# Tuning a minibinder against a nucleotidyl transferase domain

Our target was the polymerase nucleotidyl transferase domain-containing protein.

Target sequence: MLPRERLRREAEGLISRFLERIRHLRPRCVVLFGSYARGDFTEGSDLDLCVVARELPEDELARRTLSGYCIPKVRAVGFFPDEFMKFLRERRFFVYDIVSEGIPVYDDGFFEKAREVYSECLEKFGIVREPQGWRVDG

Starting binder: SREAERQRKLRAARAFLAHFKKQNADFGKQITKLVRKIEAGGQATPDDALFLGILQQEFRGSARLIGFFKQRIAKLEAQ

The two are predicted to dock like this:
């Protein structure tokens, strides 16, 4: 088995464990992003997951870092649903990366709607996605 | 008319520029506050490091958009 194929199978197991761990938070979506979503992960890469849920802490640091819910190799970030949509409309680059490259591992329809909002905002900007990040096109 | 369309685009670009300047400044303040917290505590916790990384990405992203909208405005004003 190739090293990258082994890492993918390990990630699938970690995602399953993480989803079970956060099920009580009643997420609207859980989205794989970062190197595992792009396909350029290595042995040292974290598995990056975004959780959009109502049952998250009011404290921003605790919510953003999903304190207490991460497991080894999994790095998770959290948002309230209205917060995530607000950040998309504010054109925040962090959430743009998640929507543009992200692969939903769970979605109740929220992420599909977020993609619509993202597309509207992107069109009005002339922003384009590149492998190494964002460029703005006029 | 062509001039009316140009002025509409200028208004939009100027509004976006102002928006990203404010966003960039707000991220800069948040970064400064977090860095001071880390220095006072002696070392970044893993959560602090993750949050700082998010803020830095936002700061750099908004700075790039400031540059883009300055160039768009200059192009539109030159027409």
């Amino acid at each position: 088995m190739l090293p990258r194929e082994r890492l993918r199978r390990e990630a699938e197991g970690l995602i399953s464990r993480f989803l079970e761990r956060i099920r009580h938070l009643r997420p609207r979506c859980v989205v794989l992003f970062g190197s595992y979503a792009r396909g350029d992960f290595t042995e040292g890469s974290d598995l990056d997951l975004c959780v959009v849920a109502r049952e998250l802490p009011e404290d921003e640091l605790a919510r953003r870092t999903l304190s207490g819910y991460c497991i080894p190799k999994v790095r998770a970030v959290g948002f309230f649903p209205d917060e995530f949509m607000k950040f998309l409309r504010e054109r925040r680059f962090f959430v743009y990366d998640i929507v543009s490259e992200g692969i939903p591992v769970y979605d109740d329809g929220f992420f599909e709607k977020a993609r619509e909002v993202y597309s509207e905002c992107l069109e009005k900007f002339g922003i384009v996605r590149e492998p190494q990040g964002w460029r703005v096109d006029g | 008319s062509r001039e009316a369309e140009r002025q509409r685009k200028l208004r939009a670009a100027r509004a976006f520029l102002a928006h990203f300047k404010k966003q960039n400044a707000d991220f800069g303040k948040q970064i400064t506050k977090l860095v001071r917290k880390i220095e006072a505590g002696g070392q970044a916790t893993p959560d602090d490091a993750l949050f700082l990384g998010i803020l830095q990405q936002e700061f750099r992203g908004s700075a790039r958009l400031i540059g883009f909208f300055k160039q768009r405005i200059a192009k539109l004003e030159a027409q």

Every structure and binding change here was predicted by computer, and none was measured.

## The two helices and the target's E90–F94 stretch

The first trial made L65T in the binder's second helix, where leucine rested against target F125. The predicted effect was strongly negative, and the starting design remained the baseline. No reliable bound structure emerged, but threonine's poor fit to helices may have mattered.

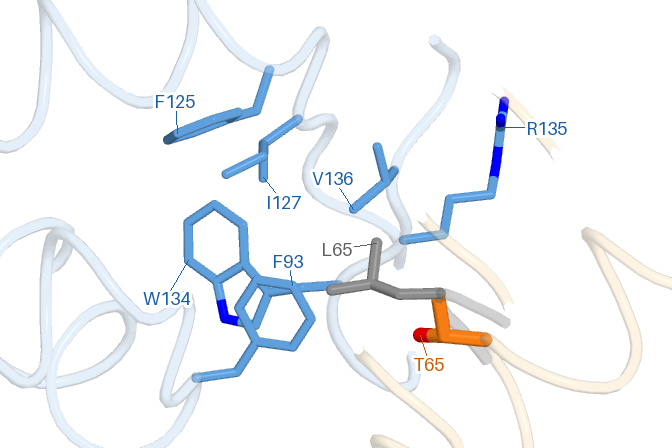
L65T near target F93 and F125, with the old side chain gray, the new one orange and target residues blue. In every panel, a dashed line is a polar contact in that particular model; the description keeps to bonds found in a majority of the models.

Trial 2 paired F51D with F68I. F51 lay against target L61 and R64, while F68 had no steady partner. Predicted affinity decreased sharply. The binder could not be placed with confidence; perhaps aspartate was too short and polar to cover L61.

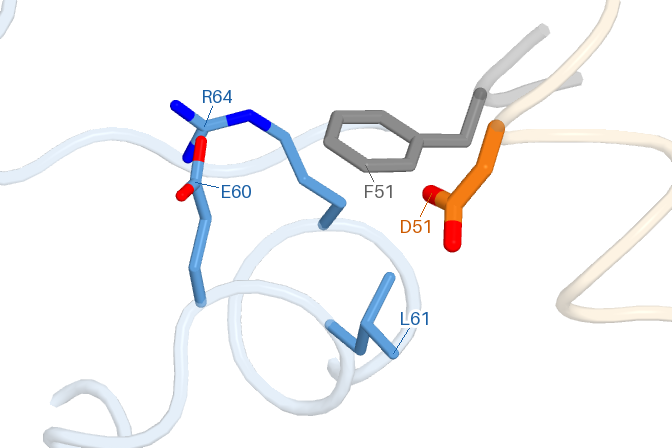
F51D beside target E60, L61 and R64.

Next came H19F and E58S. H19 hydrogen-bonded to the backbone of target E90, while E58 formed a salt bridge with target R92 and bonded to the backbone of F93 and F94. The pair was predicted to impair binding severely. The geometry was uncertain, but phenylalanine cannot make histidine's bond, and serine probably lacked glutamate's reach.

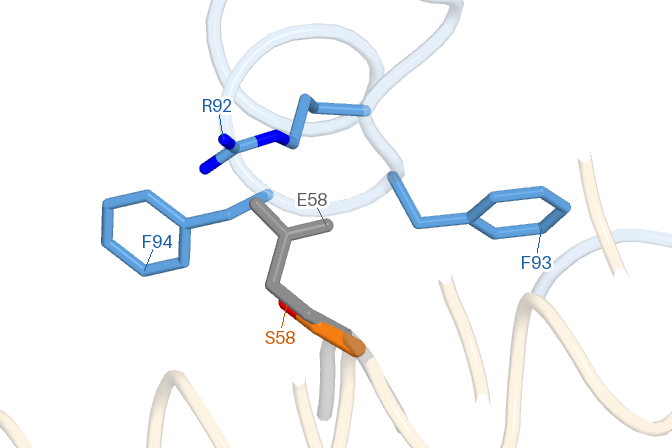
E58S laid onto the baseline pose, with target R92, F93 and F94.

Trial 4 combined H19N, at that same E90 contact, with R72I, where arginine grazed target F125. This was expected to reduce affinity greatly. Without a dependable structure, neither mutation could be singled out.

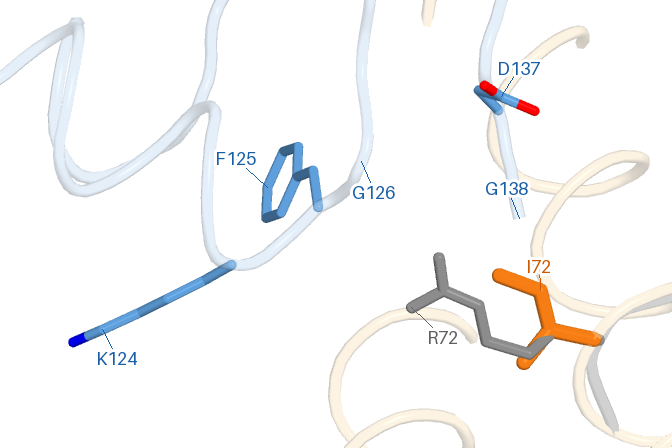
R72I laid onto the baseline pose, near target F125 and D137.

In trial 5, F27Y added a hydroxyl to a ring that leaned on target R92. The predicted effect was strongly negative. No trustworthy arrangement was found, so we could only suspect that the hydroxyl lacked room or a bonding partner.

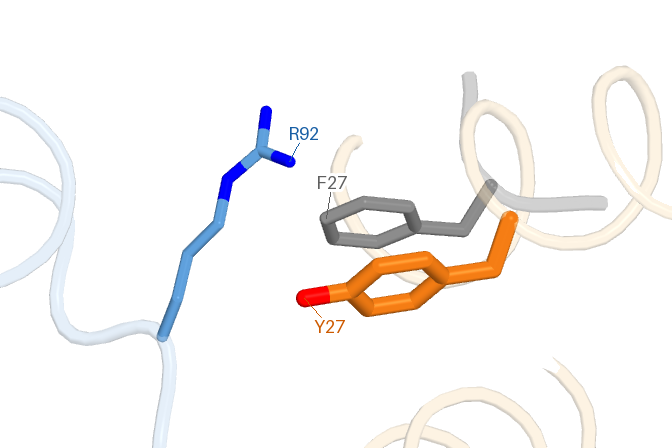
F27Y beside target R92.

Trial 6 made F20Y and Q57R. F20 touched target R91 and F125, and Q57 touched target F94 while bonding to D97. Predicted affinity decreased. The new contacts were unresolved, leaving the cause open.

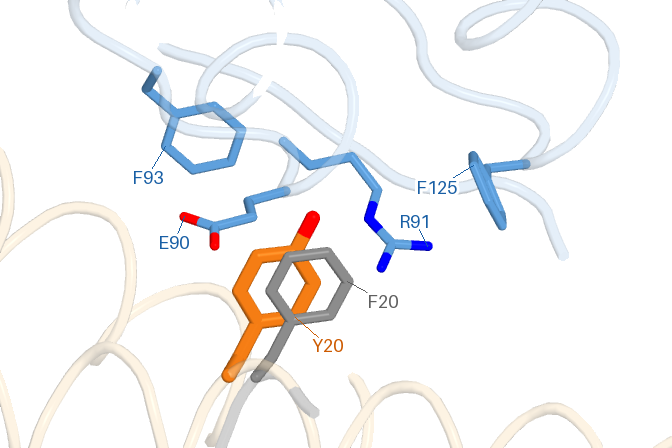
F20Y among target E90, R91, F93 and F125.

H19Y and Q23H, in trial 7, replaced both residues that bonded to the backbone of target E90. Together they were predicted to impair binding badly. No clear binding mode appeared; plausibly the new rings could not reproduce those bonds.

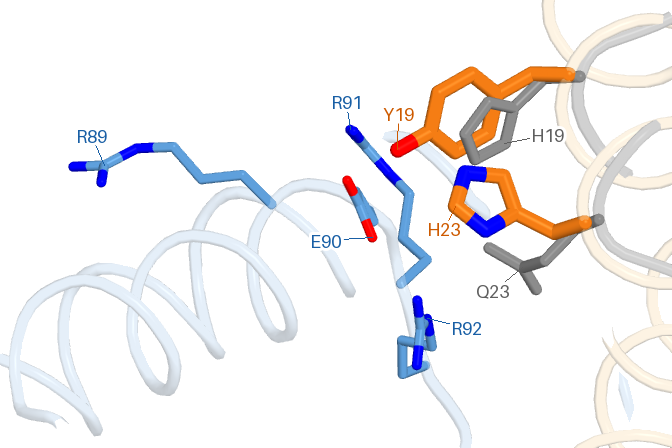
H19Y and Q23H laid onto the baseline pose, along target R89 to R92.

Trial 8 brought H19F, F27K and L50K. On the target, H19 met E90, F27 met R92, and L50 met T65 and R75. Predicted affinity decreased steeply, so our baseline was still the starting design. Placement was again uncertain, though lysines near target arginines could have added repulsion to the loss of histidine's bond.

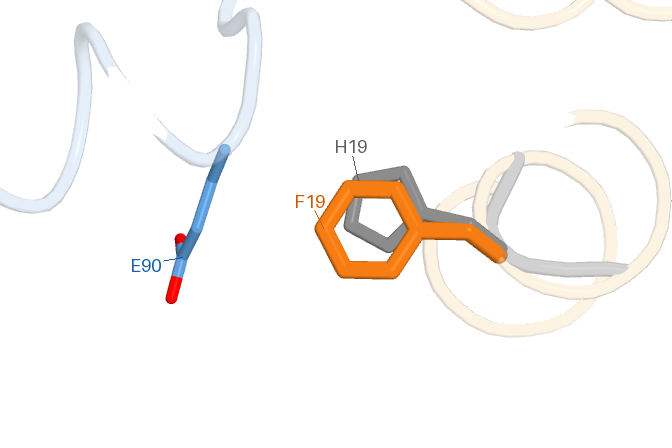
H19F laid onto the baseline pose, beside target E90.

## Around target F93, F94 and T65

Trial 9 joined Q57Y to F69L. Recall that Q57 contacted target F94 and D97; F69 sat against target F125. The predicted effect was strongly positive, and this became the baseline. Y57 kept the hydrogen bond to D97 and also reached target F93, while L69 touched target F125 and V136. The binder shifted, bringing its F51 to target E60 and its own R64 to the backbone of target Q132. Tyrosine plausibly suited an aromatic patch with an acid at its edge, although the two mutations were not separated.

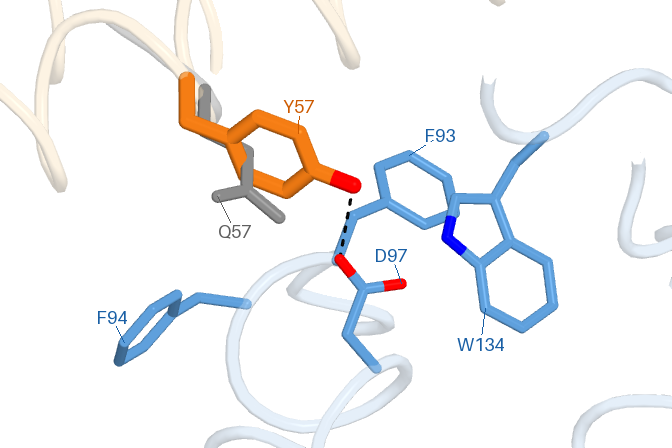
Q57Y with target F93, F94, D97 and W134.

Trial 10 made D47P and D48Q at the start of the second helix. D47 touched target T65 and bonded to S67, whereas D48 only brushed target L61. The pair was expected to enhance affinity and was carried forward. P47 nestled against T65 and S67, and Q48 stayed peripheral. Binder H19 gained a bond to target R91, though some packing was lost elsewhere. Proline often fits a helix's first turn, and shedding negative charge may also have helped.

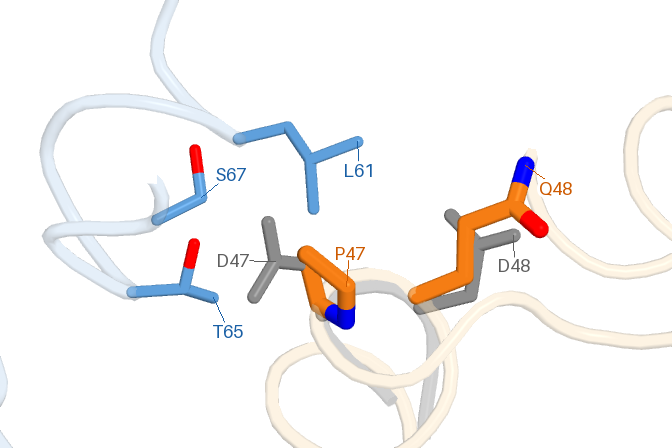
D47P and D48Q near target L61, T65 and S67.

## The target's C-terminal strand and R91

In trial 11 the mutations were F51M and L65E. By now F51 covered target E60, L61 and R64, and L65 lay on target F93 and R135. Predicted affinity was about unchanged, and the baseline stood. Both new residues kept those partners, and E65 added bonds to the backbone of target R135 and V136. The cost of partly burying a charge may have offset them.

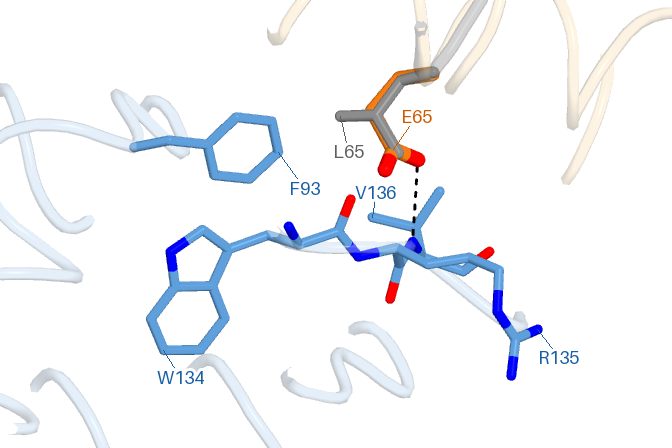
L65E against target F93, W134, R135 and V136.

What about L65F alone, replacing that same leucine on F93 and R135? In trial 12 the predicted effect was neutral, so leucine stayed. The ring additionally reached target I127, W134 and V136, but binder E58 lost its salt bridge to target R92. The gain and loss may have cancelled.

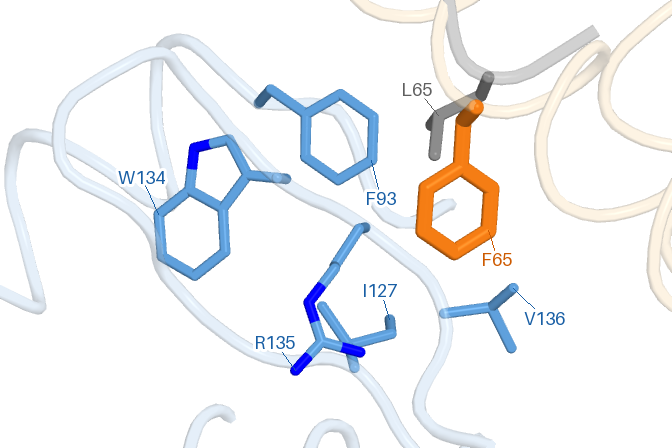
L65F among target F93, I127, W134, R135 and V136.

Trial 13 made F16S in the first helix, where the ring rested on target F125 and V136. It was predicted to improve binding and entered the baseline. Serine hydrogen-bonded to target R91, while binder H19 gave up its bond to that arginine. This spot seemed to prefer a polar partner for R91 over a hydrophobic ring.

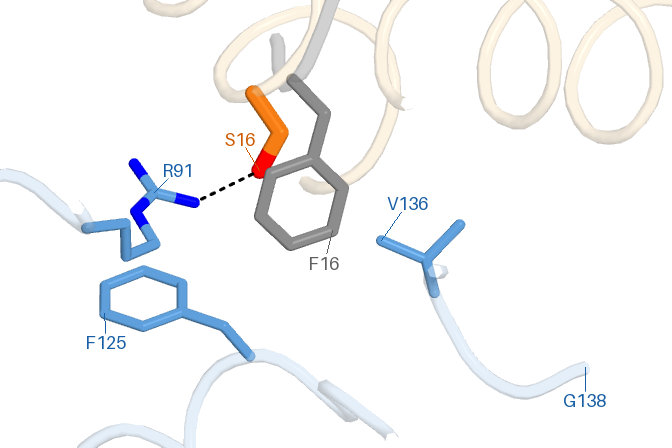
F16S near target R91, F125, V136 and G138.

## Across the interface, from target E60 to G138

Trial 14 combined L50Q, L65A and F68L. L50 lay on target T65 and R75, L65 on target F93 and W134 through V136, and F68 on target R135. Predicted affinity increased, and all three were kept. Q50 retained its packing and added a bond to the backbone of target A76. A65 touched only F93, L68 still met R135, and binder S16 and L69 gained packing on target G138 and D137, respectively. The new bond or a closer fit of smaller side chains could have been responsible.

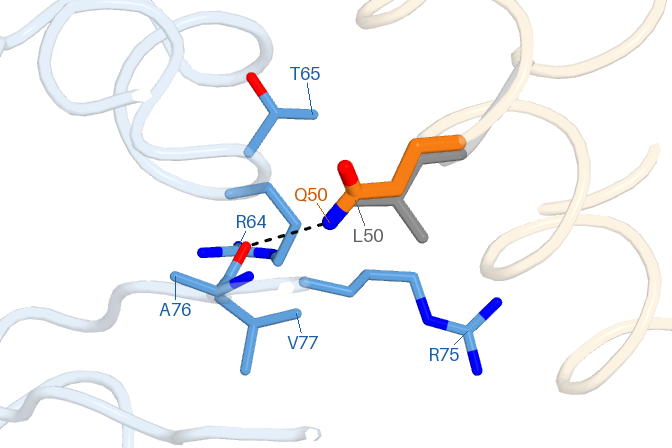
L50Q with target T65, R75, A76 and V77.

Q30I and L34F followed in trial 15, at residues that only skimmed target E60 and L61, respectively. They were expected to leave affinity much the same and were not adopted. I30 had no stable partner and F34 remained marginal, suggesting that both sat too far out to matter.

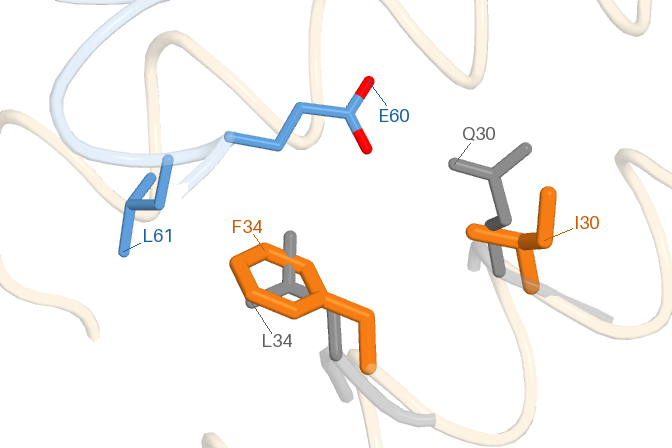
Q30I and L34F near target E60 and L61.

Trial 16 made S16Q, where serine bonded to target R91 and the backbone of G138. Predicted affinity held steady, and serine stayed. Glutamine kept the R91 bond and traded G138 for packing on target F125 and V136. That fit the idea that bonding to R91 counted for more than size.

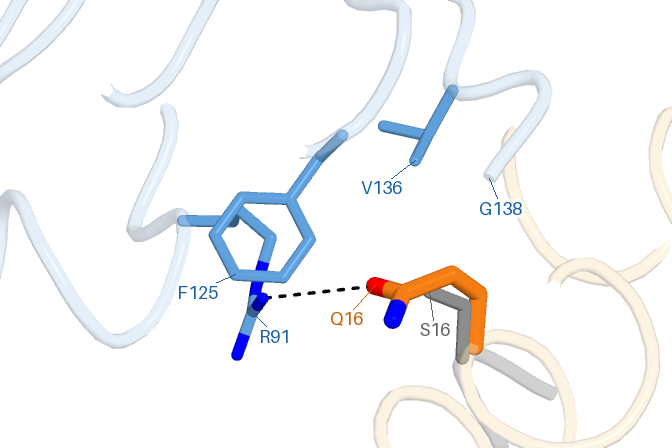
S16Q among target R91, F125, V136 and G138.

Trial 17 introduced H19Y, Y57W and G61F. H19 contacted target E90 and R91, Y57 covered target F93 and F94 while bonding to D97, and G61 scarcely reached F93. The set was predicted to impair binding severely and was dropped. Y19 preserved histidine's contacts, but W57 lost the D97 bond. F61 pressed against target F93, G133 and W134, and binder R64 lost its salt bridge with target E130. Lost polar contacts and crowding were both plausible causes.

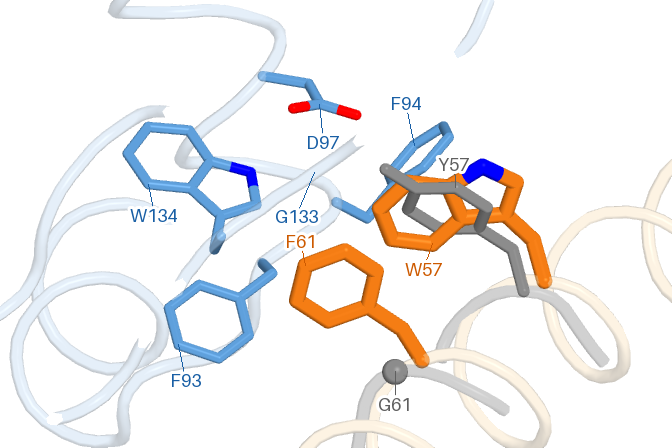
Y57W and G61F with target F93, F94, D97, G133 and W134.

Trial 18 paired Q30E, on the fringe of target E60, with L68F, where leucine touched target R135. The predicted effect was negligible, leaving the baseline intact. F68 kept the R135 contact. E30 put a negative charge near E60, which was perhaps tolerated at this exposed edge.

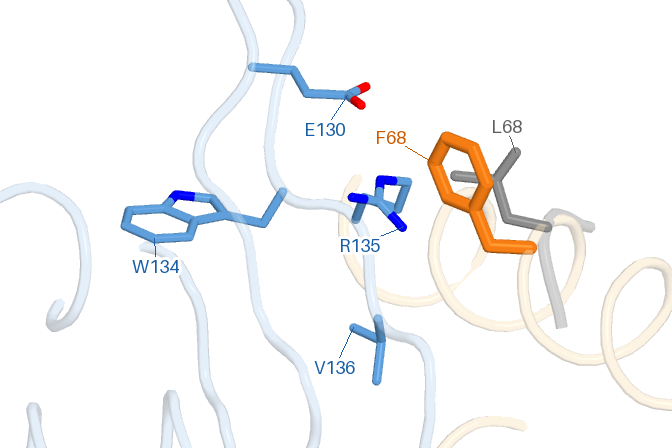
L68F near target E130, W134, R135 and V136.

## The whole interface

The best design came from trial 14, with predicted affinity far above that of the start. It carried F16S, D47P, D48Q, L50Q, Q57Y, L65A, F68L and F69L.

Final binder: SREAERQRKLRAARASLAHFKKQNADFGKQITKLVRKIEAGGQATPPQAQFLGILQYEFRGSARAIGLLKQRIAKLEAQ

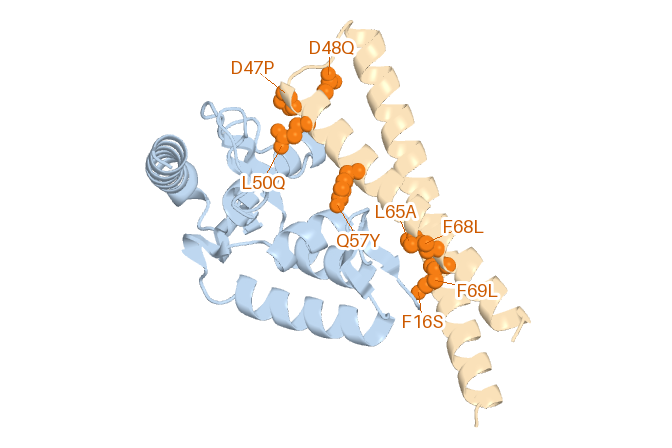
The final complex, with the target pale blue, the binder pale orange and side chains that differ from the start as orange spheres.

So what did this target want? At the center, the predictions favored binder Y57, with a ring for target F93 and F94 and a hydroxyl for D97. Beside it, binder I54 supplied hydrophobic packing and E58 bonded to the target backbone. On the first helix, they favored keeping H19 and Q23 for the backbone of target E90, phenylalanines at 20 and 27 against target R91 and R92, and serine or glutamine at 16.

On the flanks, the favored combinations put proline at binder 47, glutamine at 50 and a hydrophobic residue at 51, with binder R64 paired to target E130. Position 65 accepted alanine, glutamate or phenylalanine in later backgrounds, although threonine fared badly in the starting one.

The predictions also argued against tyrosine at 27. More tentatively, since these mutations came in groups, they disfavored replacing H19, shortening E58, putting aspartate at 51, and combining tryptophan at 57 with a bulky residue at 61.